Side-chain replacements in a nanobody designed against a Sphingopyxis DUF6894 domain-containing protein

Target sequence, possibly a single domain of the protein: MPQYFFNTSNGSPHIDDAGMELPDISAARREAIRYGGSLLSDDPEMVMQDNGLRIDVVDEAGSRCFAVRVTIED

Starting nanobody (VHH) sequence: EVQLVESGGGLVQAGGSLRLSCAASGSFSHRLSQRWYRQAPGKQRELVASITLFGRTKYVDSVKGRFTISRDNAENTLYLQMNSLKPEDTAVYYCWDKVFLLGDAEYWGQGTQVTVSS

The site on the target combined helical residues (Glu31, Arg34, Tyr35, Ser38, Leu39, Asp42, Glu45, Met46), strand residues (Thr8, Ser9, Leu53) and loops including Asn10, His14 to Met20, and Asp43. In the starting model, the binder's CDR1 lay across target Asp16, Tyr35 and Asp42, CDR2 met the strands and the acidic residues near Met46, and CDR3 rested against Arg34, Tyr35 and Ser38. Residues are numbered sequentially along each chain, not by an antibody scheme. All structures and binding outcomes below were computed, with no affinity measurements behind them.

1. Replacing binder Ser29 with Tyr and Arg35 with Lys left predicted binding about the same. Like the serine, Tyr29 only grazed the target loop around Asp16 and Ala18, and neither side chain at binder position 35 made a steady contact. Elsewhere, binder Lys98 gained a salt bridge to target Asp42, while binder His30 lost its hydrogen bond to target Asp16 and its packing against Met20. The starting sequence remained the baseline, the best design so far.

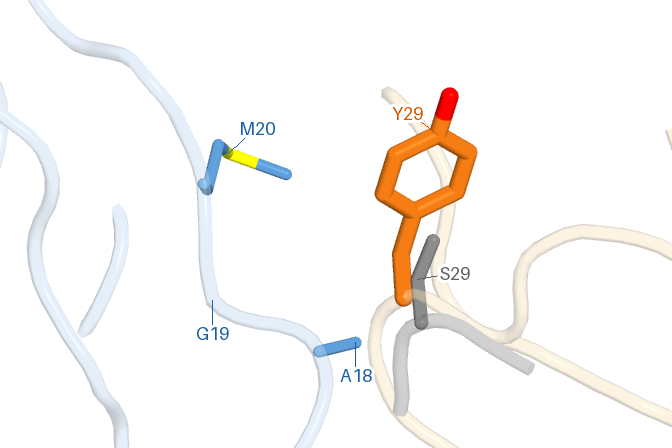
Binder Ser29 to Tyr beside target Ala18, Gly19 and Met20, with the old side chain in gray, the new one in orange and target residues in blue. Only one of the repeated predictions is pictured each time, with dashes for its possible hydrogen bonds; the text goes by what most predictions agree on, which may be fewer bonds.

2. Binder Ser29 to Thr, with Leu32 to Met, was expected to have little effect on affinity. Thr29 hydrogen-bonded to target Asp16 and lay against Gly19, while binder His30 switched its hydrogen bond from target Asp16 to Glu31. Met32 kept the leucine's contacts with target Ser38 and Leu39 but exchanged Tyr35 for Asp42. The contacts appeared to have been largely redistributed, and neither replacement was kept.

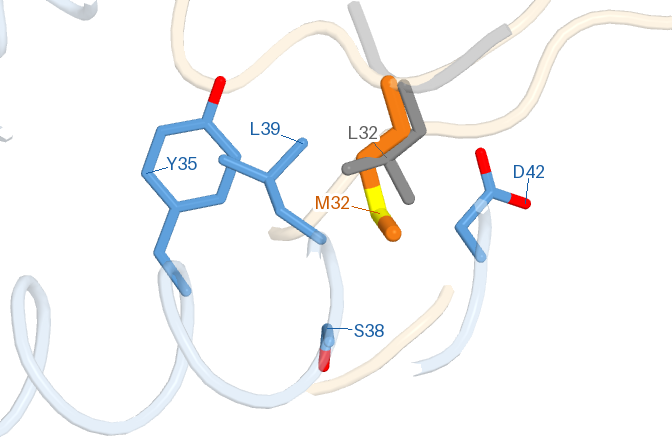
Binder Leu32 to Met, with target Tyr35, Ser38, Leu39 and Asp42.

3. With Arg56 changed to Phe and Lys98 to Asn, the binder was predicted to bind worse. Arg56 had formed a salt bridge with target Asp43 and packed against Glu45, whereas Phe56 merely brushed Asn10, Asp43 and Met46. Binder position 98 had no steady contact in either model. Removing a positive charge from beside an acidic patch was therefore the likelier cause, although the replacements were not separated. The baseline stood.

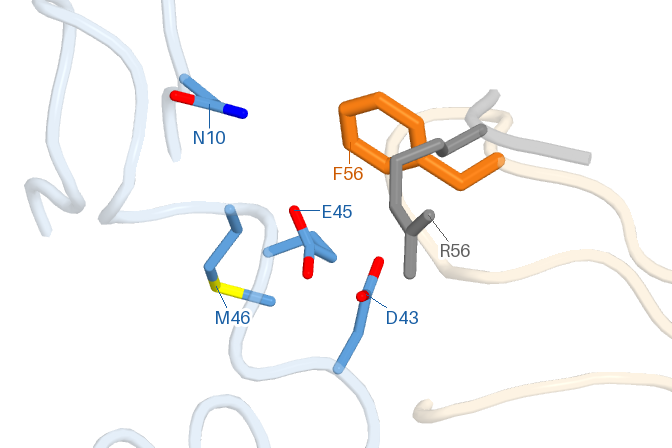
Binder Arg56 to Phe, with target Asn10, Asp43, Glu45 and Met46.

4. Binder Phe54 to Ser and Phe100 to Val together were expected to reduce affinity. The Phe54 ring had spanned target Thr8, Ser9, Asn10, Met46 and Leu53, of which serine reached only Met46. Val100 stayed against target Ser38 and made a backbone hydrogen bond to Arg34, but lacked the ring's packing against Arg34 and Tyr35. Either smaller side chain could have left too much surface uncovered, and both were discarded.

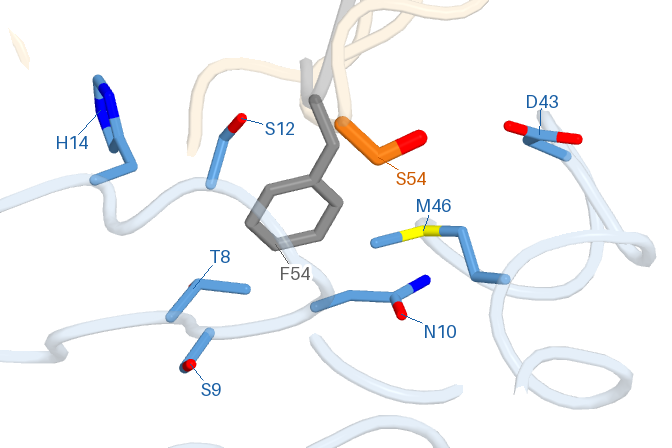
Binder Phe54 to Ser, with target residues including Thr8, Ser9, Asn10 and Met46.

5. Changing binder Leu53 to Val and Arg56 to Asn gave a design predicted to bind worse. The shorter valine retained target His14 but no longer reached Leu39. Neutral Asn56 could not form the salt bridge to target Asp43 and also lost the contact with Glu45. A new salt bridge from binder Arg35 to target Asp42 apparently did not compensate, and the baseline was unchanged.

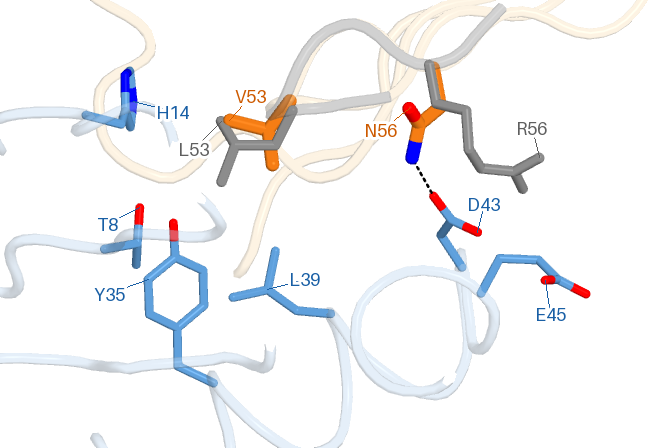
Binder Leu53 to Val and Arg56 to Asn, with target residues including His14, Leu39, Asp43 and Glu45.

6. Predicted affinity hardly moved with binder Phe28 to Ile and Ser29 to Arg. Position 28 only skimmed target Ala18 with either side chain. Arg29 added a hydrogen bond to the backbone of target Gly19, but such a bond may gain little when a flexible side chain must give up motion and contact with water to form it. Neither replacement was carried forward.

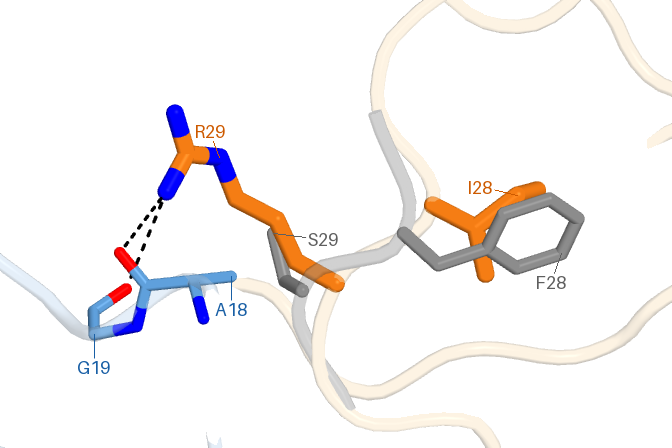
Binder Ser29 to Arg and Phe28 to Ile, with target Ala18 and Gly19.

7. Binder Phe100 to Tyr, with Asp104 to Val, was expected to enhance affinity. Tyr100 preserved the aromatic packing against target Arg34 and Tyr35, met Met20 in place of Ser38, and hydrogen-bonded to Glu31, as a phenylalanine side chain cannot. Val104 gave up a hydrogen bond to target Ser38 but also removed a negative charge near an acidic surface. In addition, binder Lys98 formed a salt bridge with target Asp42. Either replacement could have contributed, and both entered the new baseline.

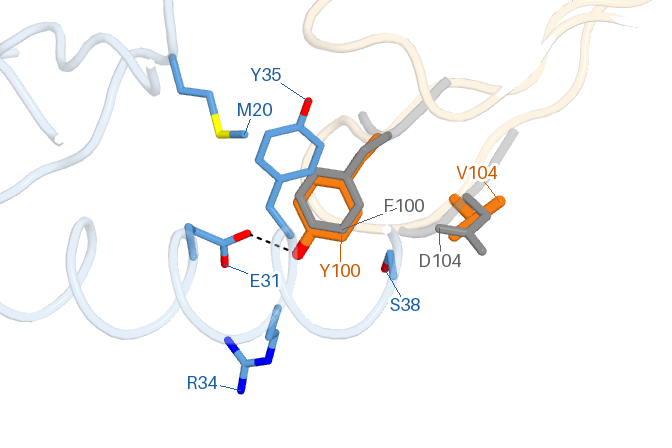
Binder Phe100 to Tyr and Asp104 to Val, with target Met20, Glu31, Arg34, Tyr35 and Ser38.

8. The binder carrying Ser33 to Gly and Phe54 to Ile was predicted to bind worse than this baseline. Glycine had no hydroxyl to maintain the hydrogen bond to target Asp42. Ile54 still touched target Asn10 and Met46 but lost Thr8, Ser9 and Leu53, suggesting that a branched hydrophobic group covered this patch less well than a flat ring. The two losses could not be disentangled, and the pair was dropped.

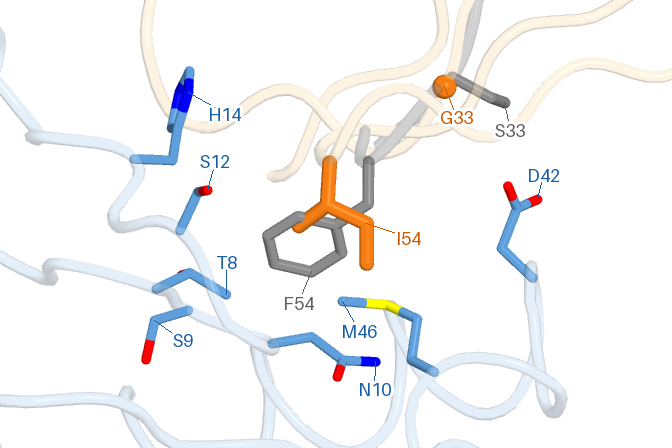
Binder Phe54 to Ile and Ser33 to Gly, with target residues including Thr8, Ser9, Asn10, Asp42 and Met46.

9. After His30 to Arg and Ser33 to Thr, the binder was predicted to bind better. Where histidine had hydrogen-bonded to target Asp16, Arg30 made a salt bridge. It also hydrogen-bonded to the backbone of target Gly19 and packed against Phe6, Met20 and Tyr35. Thr33 preserved the hydrogen bond to target Asp42, and binder Arg56 gained a salt bridge to target Asp50. Arginine's long stem and charged tip plausibly suited this partly hydrophobic, partly acidic surface, though it was not tested alone. Both replacements joined the baseline.

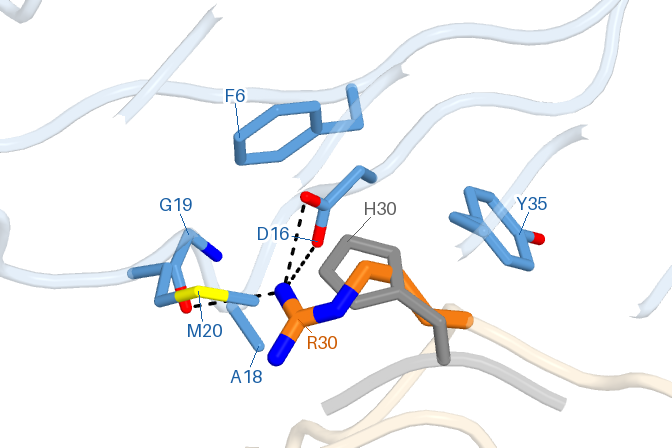
Binder His30 to Arg, with target Phe6, Asp16, Ala18, Gly19, Met20 and Tyr35.

10. Binder Leu32 to Met and Arg56 to Lys were expected to reduce affinity. Met32 again traded target Tyr35 for Asp42, a change tolerated in round 2. Lys56 formed a salt bridge with target Glu45 but lost those that arginine had made with Asp43 and Asp50. Together with rounds 3 and 5, this suggested that position 56 needed the reach and geometry of arginine as well as its charge. The baseline was retained.

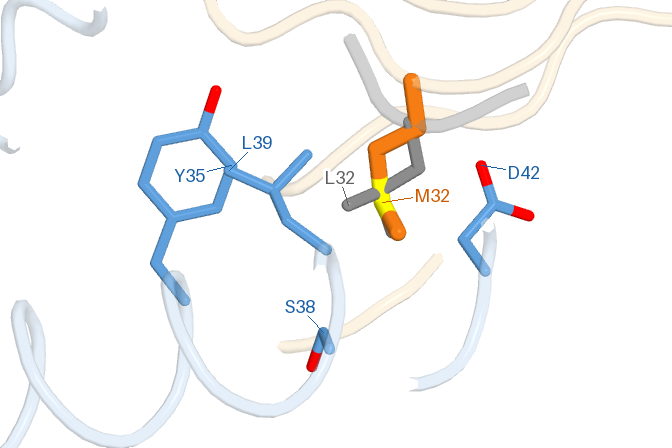
Binder Leu32 to Met beside target Tyr35, Ser38, Leu39 and Asp42.

11. With Phe54 to Met and Tyr100 to Lys, the binder was predicted to bind far worse. Met54 covered much of the same patch but, like serine and isoleucine before it, missed target Leu53. Lys100 formed a salt bridge with target Glu31 and stayed against Arg34 and Tyr35, while losing Met20. These modest differences did not account for so large a decline. One possibility was that flexible chains filled the surface less snugly than rigid rings. Neither was kept.

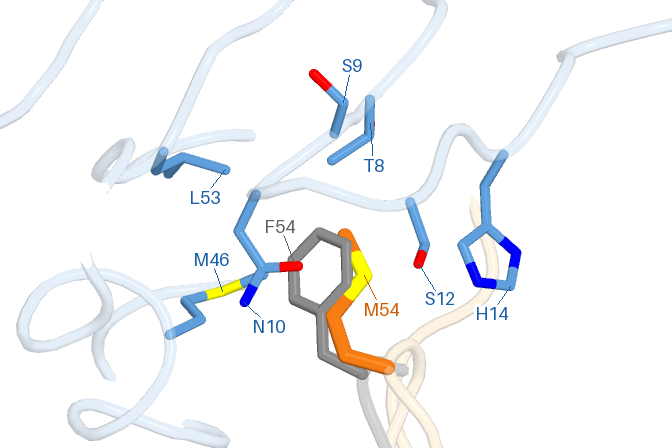
Binder Phe54 to Met, with target residues including Thr8, Asn10, His14, Met46 and Leu53.

12. Binder Ser29 to Tyr, paired with Leu102 to Phe, was expected to reduce affinity. In the baseline, Ser29 now hydrogen-bonded to target Asp16 and the backbone of Asp17, whereas Tyr29 only brushed Ala18. Binder position 102 lay against target Met20 with either side chain. The salt bridge from binder Arg56 to target Asp50 also disappeared, as did the backbone hydrogen bond from binder Arg31 to target Tyr35. No single loss could be identified as the cause, and the baseline stood.

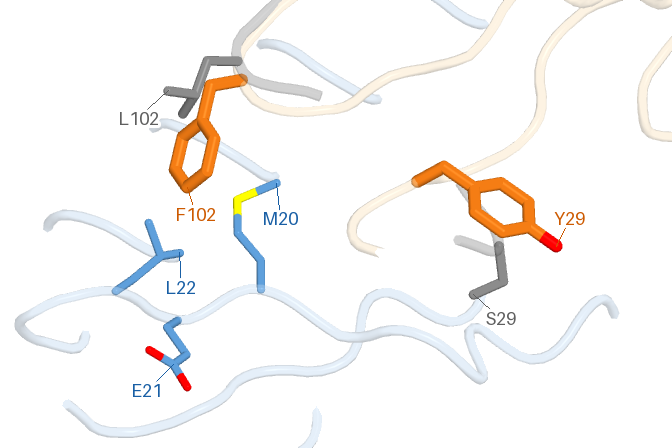
Binder Ser29 to Tyr and Leu102 to Phe, with the old binder laid onto the new pose beside target Met20, Glu21 and Leu22.

13. Replacing binder Leu101 with Gly and Leu102 with Tyr made no appreciable difference to predicted binding. Leu101 had made only glancing contact with target Met20, so its side chain probably contributed little. Tyr102 kept the packing against target Met20 and added a hydrogen bond to the backbone of Glu21, without evident net benefit. The pair was not adopted.

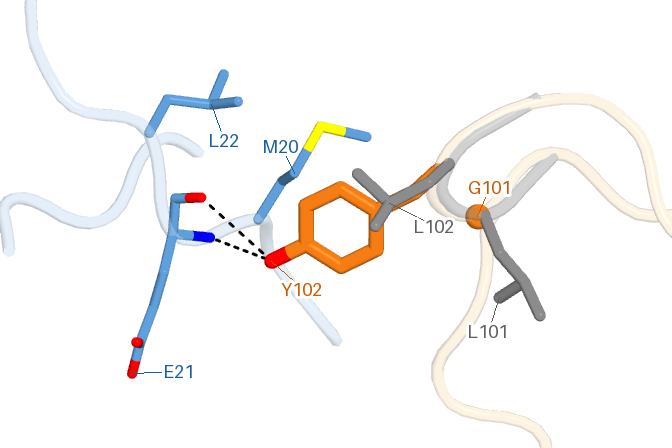
Binder Leu102 to Tyr and Leu101 to Gly, with target Met20, Glu21 and Leu22.

14. Binder Phe28 to Leu and Ser29 to Asn left expected affinity essentially unchanged. Position 28 stayed at the margin of the interface. Asn29 lost the serine's hydrogen bonds to target Asp16 and Asp17 and only grazed Ala18 and Gly19. Those bonds thus seemed dispensable, and their loss alone was unlikely to explain round 12. The baseline stayed as it was.

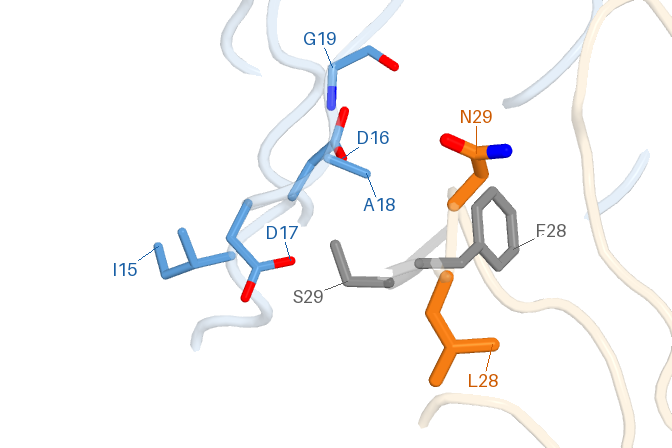
Binder Ser29 to Asn and Phe28 to Leu, with the target loop from Ile15 to Gly19.

15. Changing binder Thr52 to Tyr and Leu53 to His gave a design predicted to bind better. Tyr52 gave up the threonine's hydrogen bond to target Asp43 but lay across both Asp42 and Asp43. His53 kept the leucine's contacts with target His14 and Leu39 and added a hydrogen bond to Thr8. Broader coverage and a ring able to both pack and hydrogen-bond may each have helped. The predicted gain came despite the loss of the salt bridge from binder Arg56 to target Asp50, and both replacements were carried forward.

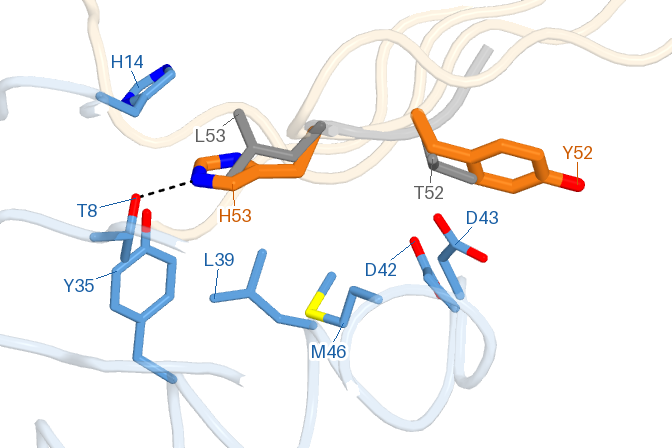
Binder Leu53 to His and Thr52 to Tyr, with target residues including Thr8, His14, Leu39, Asp42 and Asp43.

16. Binder Tyr100 to Gly and Leu101 to Asn were expected to reduce affinity sharply. Neither new residue held a steady contact, so the tyrosine's packing against target Met20, Arg34 and Tyr35 vanished along with its hydrogen bond to Glu31. The nanobody shifted on the target, and binder Ser29 lost contacts with target His14, Asp16 and Asp17. Because position 101 had tolerated glycine in round 13, removal of the Tyr100 ring was the more probable cause. The replacements were rejected.

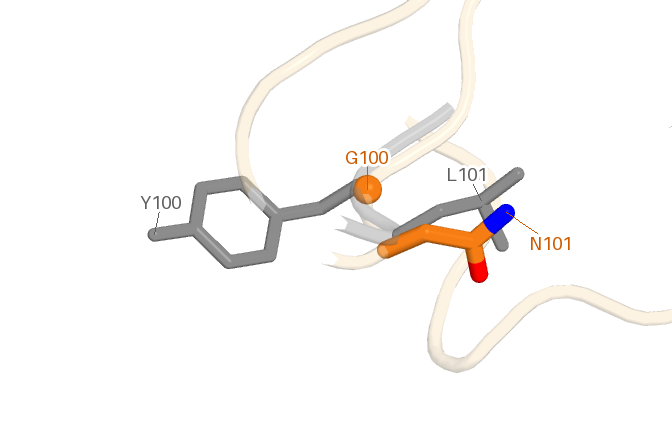
Binder Tyr100 to Gly and Leu101 to Asn, with the old binder laid onto the new pose and no target residue close enough to be drawn.

The best design overall was that of round 15, which carried His30 to Arg, Ser33 to Thr, Thr52 to Tyr, Leu53 to His, Phe100 to Tyr and Asp104 to Val. It was predicted to bind far better than the starting nanobody, and its interface was modelled with confidence.

Final nanobody sequence: EVQLVESGGGLVQAGGSLRLSCAASGSFSRRLTQRWYRQAPGKQRELVASIYHFGRTKYVDSVKGRFTISRDNAENTLYLQMNSLKPEDTAVYYCWDKVYLLGVAEYWGQGTQVTVSS

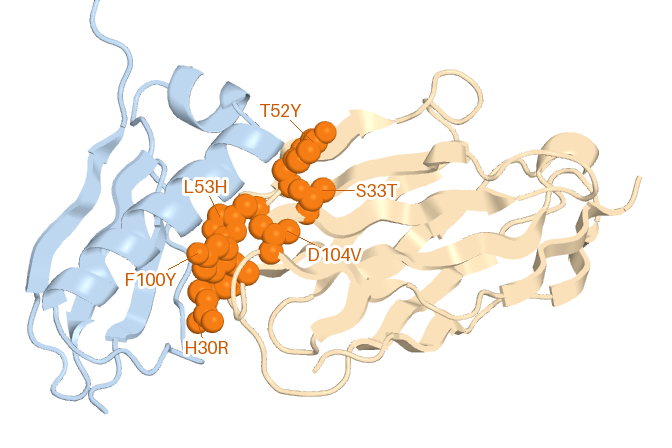
The whole final complex, with the target in pale blue, the binder in pale orange and side chains that differ from the start as orange spheres.

Since replacements always came in pairs, preferences at single positions remained inferences. The predictions favored aromatic anchors at binder positions 54 and 100: Phe against target Thr8 to Asn10, Met46 and Leu53, and Tyr against target Met20, Arg34 and Tyr35, within hydrogen-bonding reach of Glu31. They also favored positive charge opposite the target's aspartates, with binder Arg30, Arg56 and Lys98 meeting target Asp16, Asp43 and Asp42, respectively. Around these, the preferred binder had a hydrophobic residue at 32, a small hydroxyl-bearing one at 33, polar rings at 52 and 53, and a neutral residue at 104.

Binder positions 28, 29, 101 and 102 offered no predicted gain, even when a hydrogen bond was added. The predictions argued against exchanging either aromatic anchor for a small, branched or flexible side chain, and against giving up the salt bridge from binder Arg56 to target Asp43, even for a lysine of the same charge.